# Notes on an antibody Fv against the UPF0102 protein GXZ86_02520

## The starting design and how it sits

The starting design is an antibody Fv, a VH paired with a VL, set against the UPF0102 protein GXZ86_02520 from Eubacteriales. Every structure and outcome here is a prediction model's view of the interface, computed and not measured in a lab. Residues are numbered sequentially along each chain.

Target sequence: MKKSYEKGLQGEQIAAQYLEAIGYKILKTRYRIIGGEIDLIVKDGDVTCFVEVKYRPDARLGDALDAITEKKLARIAYAKKVWLQEHPATKTRTDIVEITRAGVRLLKGE

Starting design: VH: QVQLQQSGTELVMPGASVKMSCKASGYTFDSGPSHWVKQRPGQGLEWIGSINPDWDSISHNEKFKGKATLTVDESSSTAYMQLSSLTSEDSAVYFCSRGAGYSLGMAYWGQGTSVTVSS VL: DIVLTQSPAILSVSPGERVSFSCRASQNVDPFLHWYQQRTNESPRLIIKYATQSVSGIPSRFSGSGSGTDFTLSINSVESEDIADYYCQQSFPIVSTFGGGTKLELK

Modelled complex:
Amino acid sequence: MKKSYEKGLQGEQIAAQYLEAIGYKILKTRYRIIGGEIDLIVKDGDVTCFVEVKYRPDARLGDALDAITEKKLARIAYAKKVWLQEHPATKTRTDIVEITRAGVRLLKGE
Amino acid sequence: QVQLQQSGTELVMPGASVKMSCKASGYTFDSGPSHWVKQRPGQGLEWIGSINPDWDSISHNEKFKGKATLTVDESSSTAYMQLSSLTSEDSAVYFCSRGAGYSLGMAYWGQGTSVTVSS
Amino acid sequence: DIVLTQSPAILSVSPGERVSFSCRASQNVDPFLHWYQQRTNESPRLIIKYATQSVSGIPSRFSGSGSGTDFTLSINSVESEDIADYYCQQSFPIVSTFGGGTKLELK
Repeated sequence: MKKSYEKGLQGEQIAAQYLEAIGYKILKTRYRIIGGEIDLIVKDGDVTCFVEVKYRPDARLGDALDAITEKKLARIAYAKKVWLQEHPATKTRTDIVEITRAGVRLLKGE
Repeated sequence: QVQLQQSGTELVMPGASVKMSCKASGYTFDSGPSHWVKQRPGQGLEWIGSINPDWDSISHNEKFKGKATLTVDESSSTAYMQLSSLTSEDSAVYFCSRGAGYSLGMAYWGQGTSVTVSS
Repeated sequence: DIVLTQSPAILSVSPGERVSFSCRASQNVDPFLHWYQQRTNESPRLIIKYATQSVSGIPSRFSGSGSGTDFTLSINSVESEDIADYYCQQSFPIVSTFGGGTKLELK
């Protein structure tokens, strides 16, 4: 459990660097509220992106059994709602940054 | 503009400890990692470690684990490094640096703190 | 640990020449590779970030290229003010290392 938490923090740091390297602006890291959480909130031009980070240094691409449950999805959705009440945006997207031993990739959502 | 001001020259005895500071100033200074870098006279740059308060994260060059202790005071925008059990090998200039935004590239550098361990 | 190997250790050039600095990583660090200039008795200065990206205030004669494990810093027409030591630095995943440096000298 403590190792998993530390790996999660490493992944978020790698993702923040990567997203800056490809031209995104970081708006918030580790957005946590009662009932919700988002790993990174960024801007891709005029699009506000809510980013989930998957740090799997020992996995191959496609070993995607993670803990994104209906409960976690609800927590993310609630955090998005709260953020947008305070920071209105006309365009939004949910993205995944996947980090494996092969490197870092951005999976843009819709 | 971001400016990093480091504490002054230290002349210390072997076996002692020293704590140096790196104060950041600038209207647009953001949170992000602080880095510490060692340079002995006539030698190259050697990364000591980094502290990133956004993620409560400290990383060290393995060579400096146990030698260097990194802390920050967010209210004063000051990073600190303490060096313990000093030897002549610790005589060097110590730089602090910070990234622009969340980059671990070192965009801003302090002027260096010279440490001389008397033999 | 990731090792950065810079070559050569010393480059001797005349003003106006093109020069290239090599940095090879022991594993893929792309794009997390940065270049620094350090003049004598000065703090280092960031000149290229993320392997290829320009840095505000750095002359356009400086450029970065490469990917994966092989990276190059170039100065397309050396000026006397460019005499310095040059270092590469990697920042992947959250630990960092510097290369050993390359000294640029005038002939």

The binder sits over a target helix and the strands and loops beside it. In VH, Trp55 covers Leu9, Glu12, Gln13, Ala16, Thr29 and Arg30 of the target, while Asp56 forms a salt bridge with Arg30. VH Tyr102 lies against Ala16, Glu20, Ile26 and Thr29. In VL, Phe32 meets the target's Gln17 and Tyr18, Ser91 hydrogen-bonds to Gln17, and Phe92 rests on Ile14.

## CDR-L3 and CDR-H3 along the helix

The first step is a single substitution in VL, Ile94Phe. Ile94 lies against the target's Gln10 and Gln13. The binder carrying Ile94Phe is predicted to underperform the best design so far by a wide margin, and is set aside. The model finds no dependable placement; the larger ring may crowd this spot with its present neighbours.

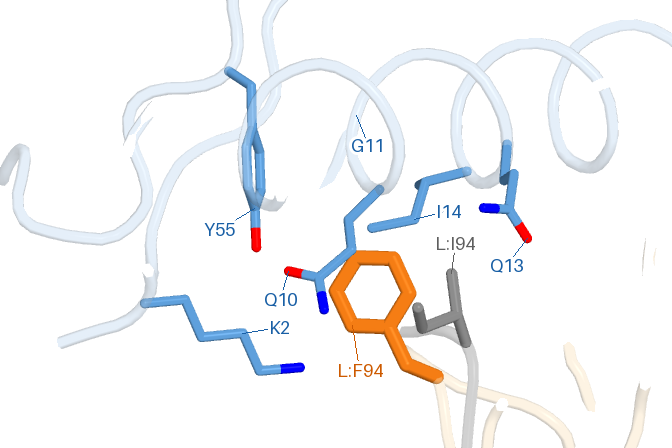
VL Ile94Phe near the target's Gln10, Gln13 and Ile14, with the old side chain in gray, the new one in orange and target residues in blue. The close-ups each come from a single predicted structure, whose polar contacts are dashed; only those that persist from model to model count as bonds in the text.

The next step combines VH Tyr102His, Ser103Arg and Leu104Pro with VL Ile94Val. Besides the contacts of Tyr102 and Ile94, the backbones of Ser103 and Leu104 hydrogen-bond to the target's Glu20 and Gln17. Predicted binding by this variant trails that of the best design so far by a large margin, so nothing is kept. No reliable pose emerges. Proline's rigid backbone may suit position 104 poorly, but the four changes cannot be separated.

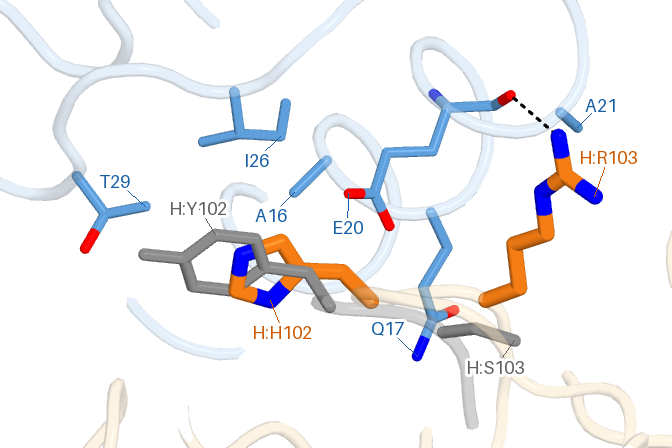
VH Tyr102His and Ser103Arg near the target's Ala16, Glu20, Ile26 and Thr29.

VL Ser91Thr is tried alone. Ser91 makes both a backbone and a side-chain hydrogen bond to the target's Gln17. Under Ser91Thr, predicted affinity for the target goes up, and threonine is carried forward. Both bonds remain. Nearby, Tyr50 now reaches Gln17 and Phe92 reaches Gly103 and Val104, though Pro93 loses Ile14. The added methyl may help indirectly, by resettling these neighbours.

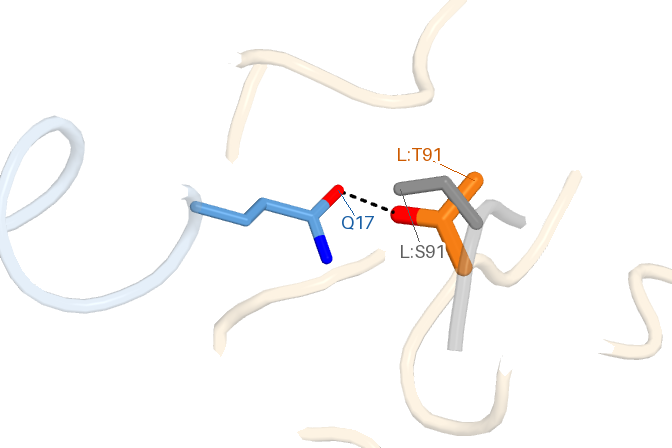
VL Ser91Thr beside the target's Gln17.

The following step joins VH Tyr102Gln and Leu104Thr with VL Phe32Ile and Phe92Gly. Tyr102 and Phe92 cover greasy target surface, including Ile26 and Ile14; Leu104 and Phe32 both touch Gln17. The binder with all four is predicted to underperform the best design so far by far, and is dropped. The model offers no trustworthy arrangement. Losing so much nonpolar surface is a likely reason, with no single change to blame.

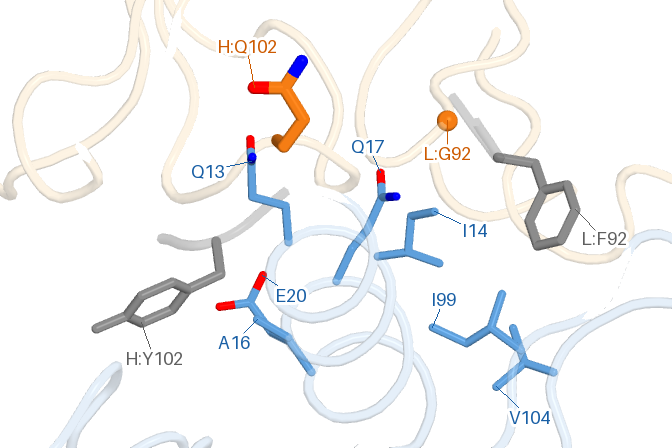
VH Tyr102Gln and VL Phe92Gly, laid onto the earlier design's pose, near the target's Ile14, Ala16, Ile99 and Val104.

## The VH loops around Gln13 and Glu20

Here four VH substitutions arrive together: Trp55Tyr, Gly101Ala, Ser103Gly and Leu104Ile. Trp55 has its broad contact and a hydrogen bond to the target's Glu12; Gly101 only grazes Glu20. Predicted binding by this variant falls well short of the best design so far, which stays in place. The whole pose shifts. Tyr55 loses Ala16, Thr29 and the bond to Glu12, while Ile104 keeps Gln17 and gains Ala16. Tyrosine's smaller ring system may cover this patch less fully, though the other changes could contribute.

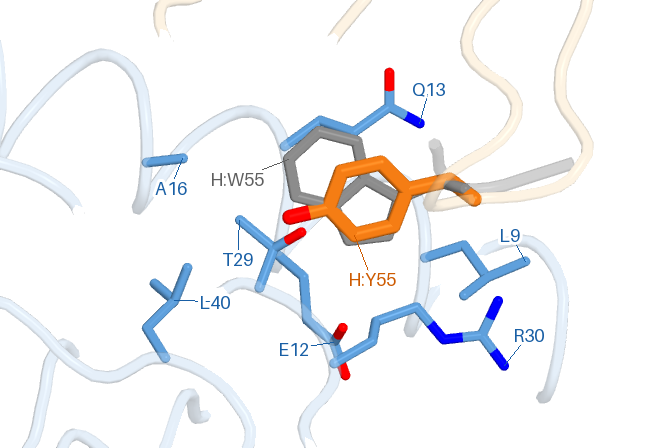
VH Trp55Tyr near the target's Leu9, Glu12, Gln13, Ala16, Thr29 and Arg30.

This step pairs VH Ser57Thr and Gly101Ser with VL Tyr50Phe. Ser57 hydrogen-bonds to the target's Gln13, and Tyr50 lies on Gln17 and Ala21. Under these substitutions, predicted affinity holds about steady, and the earlier design is retained. Thr57 keeps its bond and adds Leu9, Ser101 bonds to Glu20, and Phe50 keeps both of Tyr50's contacts. The contacts do not explain why these additions bring no predicted gain.

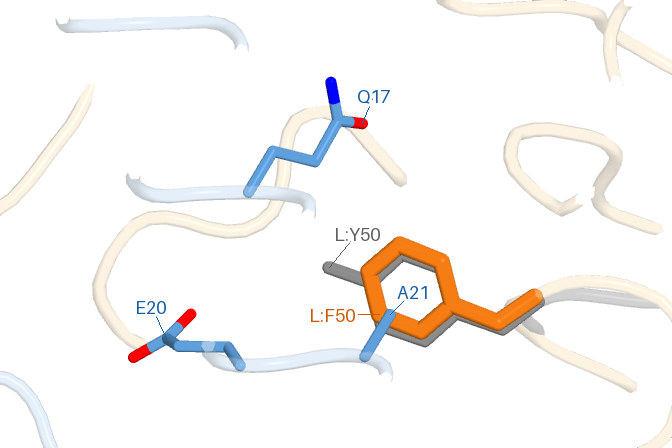
VL Tyr50Phe near the target's Gln17, Glu20 and Ala21.

## CDR-L3 and CDR-L1 over Ile14 and Val104

VL Pro93Phe comes alone. Pro93 has only a light touch on the target's Ile14. The binder carrying Pro93Phe is predicted to match the best design so far, so proline stays for now. Phe93 lies on Pro57 and Arg101, and VL Gln27 bonds to Arg101's backbone, but Phe92 loses Ile14 and Ile99. Those gains and losses may roughly cancel.

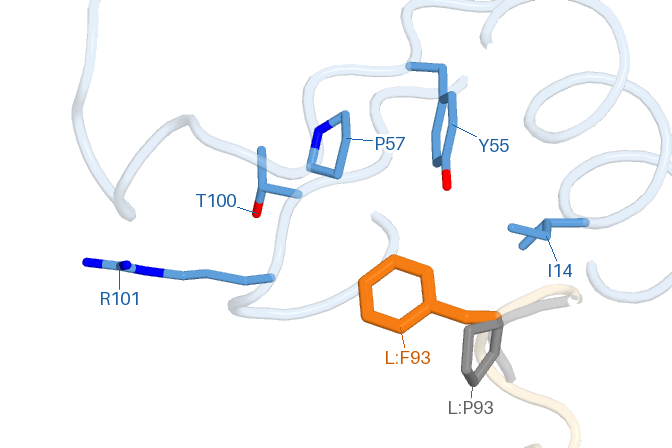
VL Pro93Phe near the target's Ile14, Pro57 and Arg101.

Next come VH Gly105Val with VL Tyr50Phe and Phe92Tyr. Gly105 just meets the target's Gln17, whereas Phe92 covers Ile14, Ile99, Gly103 and Val104. Predicted binding by this variant trails that of the best design so far, and none of it is kept. Tyr92 bonds to the backbone of Thr100 but loses Gly103 and Val104. Its added polar hydroxyl may suit this greasy patch less well, though Gly105Val is not ruled out.

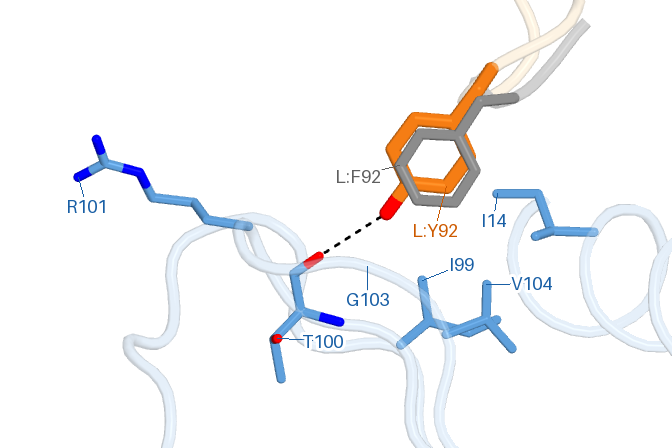
VL Phe92Tyr near the target's Ile14, Ile99, Thr100, Gly103 and Val104.

Four VL substitutions follow: Pro31Val, Phe32Leu, Pro93Phe and Ile94Phe. Pro31 touches the target's Tyr18, Phe32 covers Gln17, Tyr18 and Val104, and Ile94 meets Gln10, Gln13 and Ile14. Under this set, predicted affinity goes up, and all four are carried forward. Leu32 now reaches Ile14, Phe94 keeps Gln10, and VL Asp30 gains Tyr18 and Val104. Yet VH loses the Asp56 salt bridge and two hydrogen bonds, from Asn52 and Trp55. The new Asp30 contacts may compensate; no one change earns the credit.

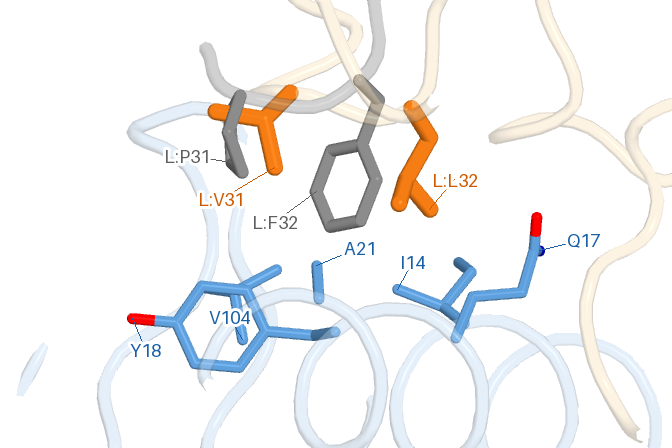
VL Pro31Val and Phe32Leu near the target's Ile14, Gln17, Tyr18 and Val104.

## CDR-H2 and CDR-L1 at either edge

This step unites VH Asp54Tyr with VL Val31Ile and Thr91Ser. Asp54 has no steady contact by now, Val31 brushes the target's Ala21, and Thr91 holds Gln17. The binder carrying all three is predicted to outperform the best design so far, and they are carried forward. Ser91 keeps both bonds, Ile31 reaches Tyr18, and Tyr54 lightly meets Thr29 and Arg30. The bonds from Asn52 to Gln13 and from Trp55 to Glu12 return. Isoleucine's extra bulk may help, but the effects are not separated.

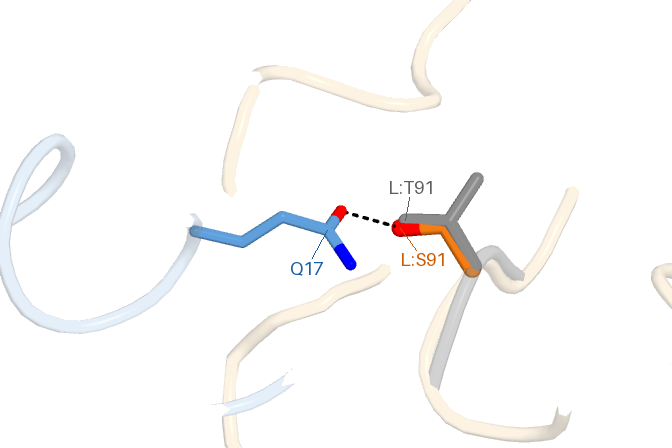
VL Thr91Ser beside the target's Gln17.

The next set is VH Asp30Thr, Ser31Arg and Tyr54Gly with VL Asp30Asn. The two VH CDR-H1 residues touch nothing steadily; VL Asp30 contacts the target's Tyr18, Gly103 and Val104 and bonds to Val104's backbone. Predicted binding by this variant trails that of the best design so far, which remains. VL Asn30 keeps only faint contact and loses the bond, and VH bonds to Gln13 and Glu20 vanish. Asparagine lacks aspartate's charge, a possible factor among several.

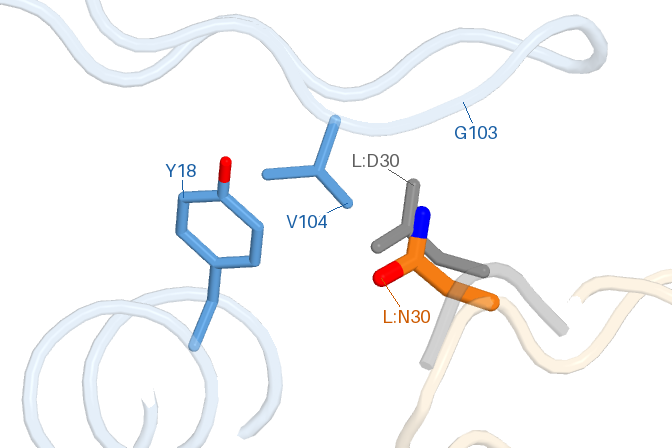
VL Asp30Asn near the target's Tyr18, Gly103 and Val104.

VH Tyr54Thr, Trp55Phe and Ala100Leu now join VL Phe93Met. Trp55 still has its broad contact and bond to the target's Glu12; the other three make only light contacts. Under these substitutions, predicted affinity goes down, and they are left behind. Phe55 loses Ala16, Arg30 and the Glu12 bond, although Met93 rests on Gln10. Phenylalanine is smaller and has no polar group to replace that bond, a likely but unisolated cause.

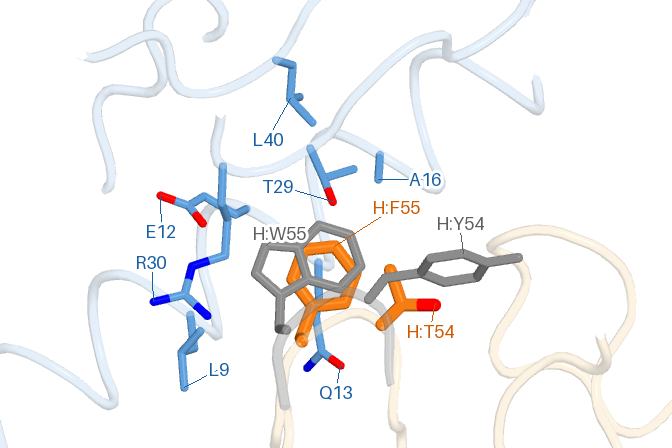
VH Tyr54Thr and Trp55Phe near the target's Leu9, Glu12, Ala16, Thr29 and Arg30.

## Gln17, Ile14 and the surfaces between the chains

VH Asn52His and Gly101Leu are combined with VL Ser91Asp. Asn52 bonds to the target's Gln13, Gly101 grazes Glu20, and Ser91 bonds twice to Gln17. The binder with these changes is predicted to underperform the best design so far by a wide margin, and is discarded. No placement is reliable enough to read. Aspartate brings a negative charge where a small neutral side chain sat, which may hurt, but the other two changes are equally open to suspicion.

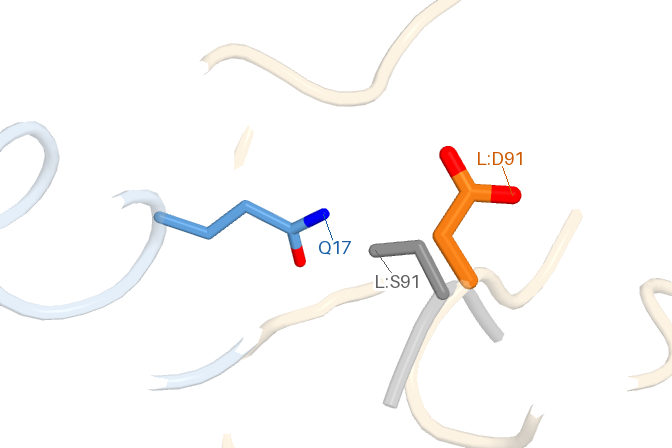
VL Ser91Asp beside the target's Gln17.

VL Phe92Leu is tested alone, replacing a ring that covers the target's Ile14 and Ile99. Predicted binding by the Phe92Leu variant falls far below that of the best design so far, so phenylalanine stays. Leu92 keeps Ile14 but loses Ile99. Neighbours slip too: Asp30 loses Gly103, Leu32 loses Ile14 and Tyr50 loses Gln17. The smaller, nonaromatic side chain probably fills this space too poorly.

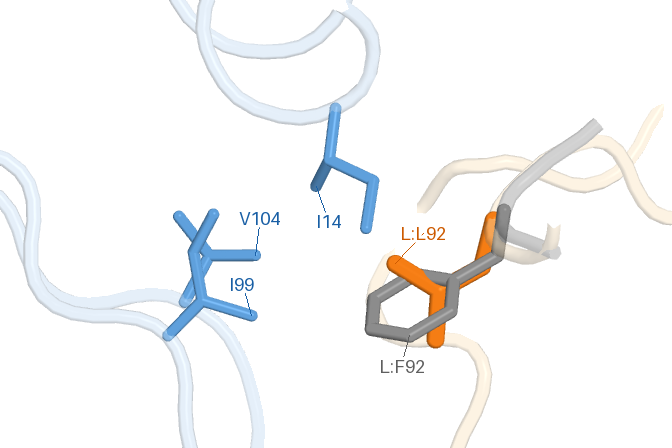
VL Phe92Leu near the target's Ile14, Ile99 and Val104.

Another set brings VH Ser57Asn and Leu104Ile with VL Asn28Gly and Tyr50Leu. Asn28 bonds to the backbone of the target's Ala102; Tyr50 covers Gln17 and Ala21 and bonds to Glu20; Leu104 touches Gln13 and Gln17. Under this set, predicted affinity drops sharply, and it is not kept. The model gives no dependable pose. Glycine and leucine cannot supply the side-chain hydrogen bonds of Asn28 and Tyr50, a plausible part of the loss.

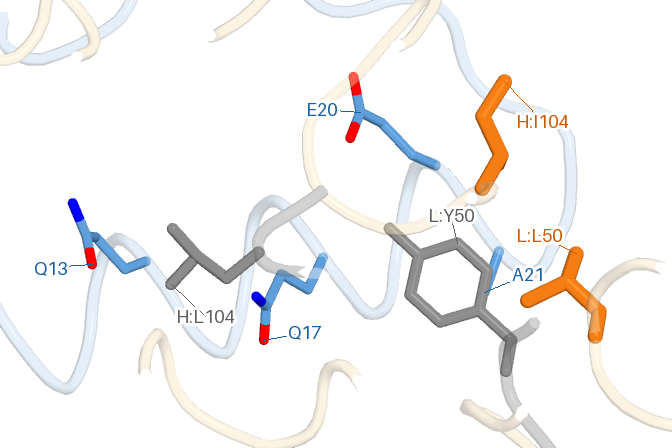
VH Leu104Ile and VL Tyr50Leu near the target's Gln13, Gln17, Glu20 and Ala21.

VL Phe94Tyr is a lone change at a ring resting on the target's Gln10. The binder carrying Phe94Tyr is predicted to match the best design so far, and phenylalanine is retained. Tyr94 keeps Gln10 and adds Glu6. The two side chains share an aromatic ring, which may be what matters here.

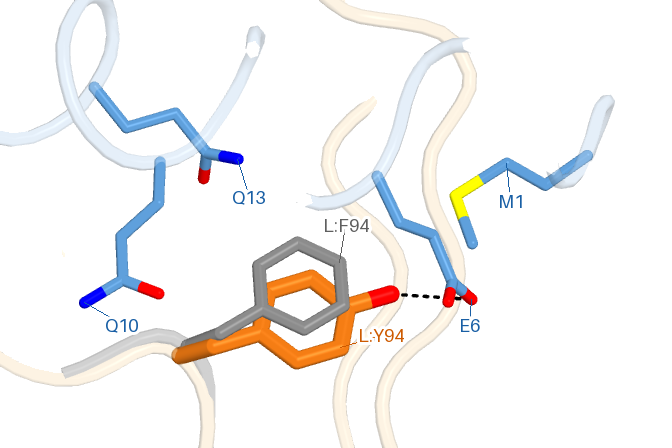
VL Phe94Tyr near the target's Glu6, Gln10 and Gln13.

Three VH substitutions come next: Asn52His, Trp55Ile and Tyr102Asp. Asn52 and Trp55 bond to the target's Gln13 and Glu12, while Tyr102 covers Ala16, Ile26 and Thr29. Predicted binding by this variant trails that of the best design so far by a large margin, and all three are rejected. Its pose is too uncertain to interpret. A charged Asp102 probably suits this largely nonpolar patch badly, and losing Trp55's rings may add to the harm.

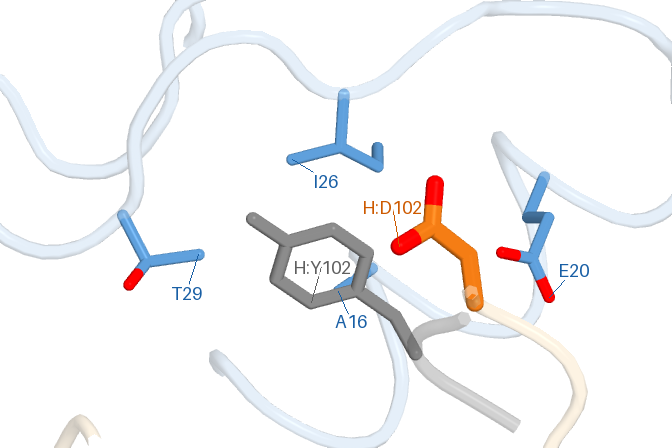
VH Tyr102Asp, laid onto the earlier design's pose, near the target's Ala16, Glu20, Ile26 and Thr29.

VH Ser103Lys is joined by VL Asn28Tyr, Gln53Ile and Phe94Tyr. Ser103's backbone bonds to the target's Glu20, and the side chains of Asn28 and Gln53 bond to the backbones of Ala102 and Ala21. Under these substitutions, predicted affinity falls steeply, and the best design so far stands. Lys103 touches Glu20 and Tyr28 touches Gly103, but those three bonds are lost, as are VH bonds to Gln13 and Gln17. Isoleucine cannot replace glutamine's polar contact, one likely contributor.

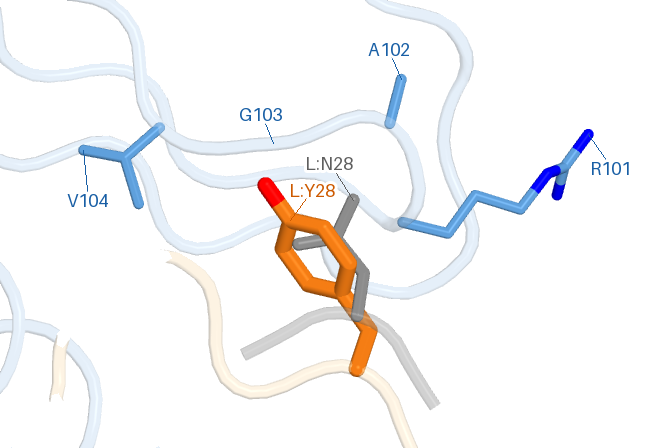
VL Asn28Tyr near the target's Arg101, Ala102, Gly103 and Val104.

## The design that stands, and what this target wants

The overall best is the design that took on VH Asp54Tyr with VL Val31Ile and Thr91Ser. Against the start it carries VH Asp54Tyr and VL Pro31Ile, Phe32Leu, Pro93Phe and Ile94Phe, with Ser91 restored. Its predicted binding is far better than the starting design's.

Final design: VH: QVQLQQSGTELVMPGASVKMSCKASGYTFDSGPSHWVKQRPGQGLEWIGSINPYWDSISHNEKFKGKATLTVDESSSTAYMQLSSLTSEDSAVYFCSRGAGYSLGMAYWGQGTSVTVSS VL: DIVLTQSPAILSVSPGERVSFSCRASQNVDILLHWYQQRTNESPRLIIKYATQSVSGIPSRFSGSGSGTDFTLSINSVESEDIADYYCQQSFFFVSTFGGGTKLELK

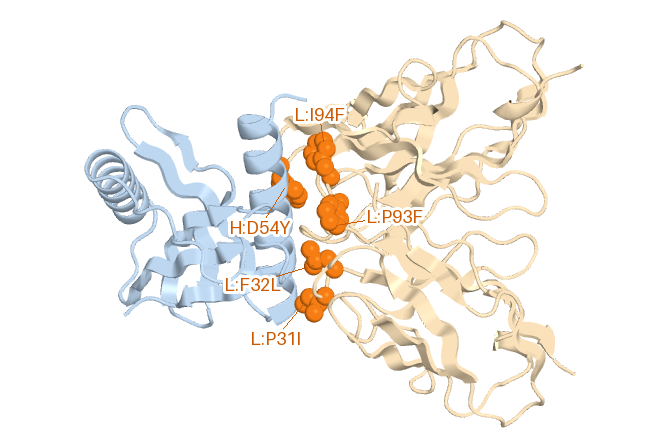
The whole final complex, with the target in pale blue, the binder in pale orange and the side chains that differ from the start as orange spheres.

The predictions favor a large aromatic at VL 92, over the target's Ile14 and Ile99. This is the clearest lesson, since leucine alone costs a great deal there; tyrosine and glycine also appear only in losing sets. They also favor tryptophan at VH 55 and tyrosine at VH 102, whose replacements all fare worse, though always in company. The same caution covers VH Leu104 and Ser103, whose backbones bond to Gln17 and Glu20, and VH Asn52, which bonds to Gln13.

On the VL side, a small hydroxyl side chain suits position 91: serine and threonine both hold Gln17. Asp30, Asn28 and Gln53 supply polar contacts to target backbone, and sets that replace them lose. Tyr50 tolerates phenylalanine in one set, before its bond to Glu20 appears, but leucine falls in a losing one. Position 94 depends on context: phenylalanine hurts alone in the starting design, yet belongs to a later improvement, after which tyrosine does equally well.

What the predictions advise against is shrinking the aromatics over the nonpolar patches, placing charge at VH 102, and giving up the polar side chains that meet the target's backbone.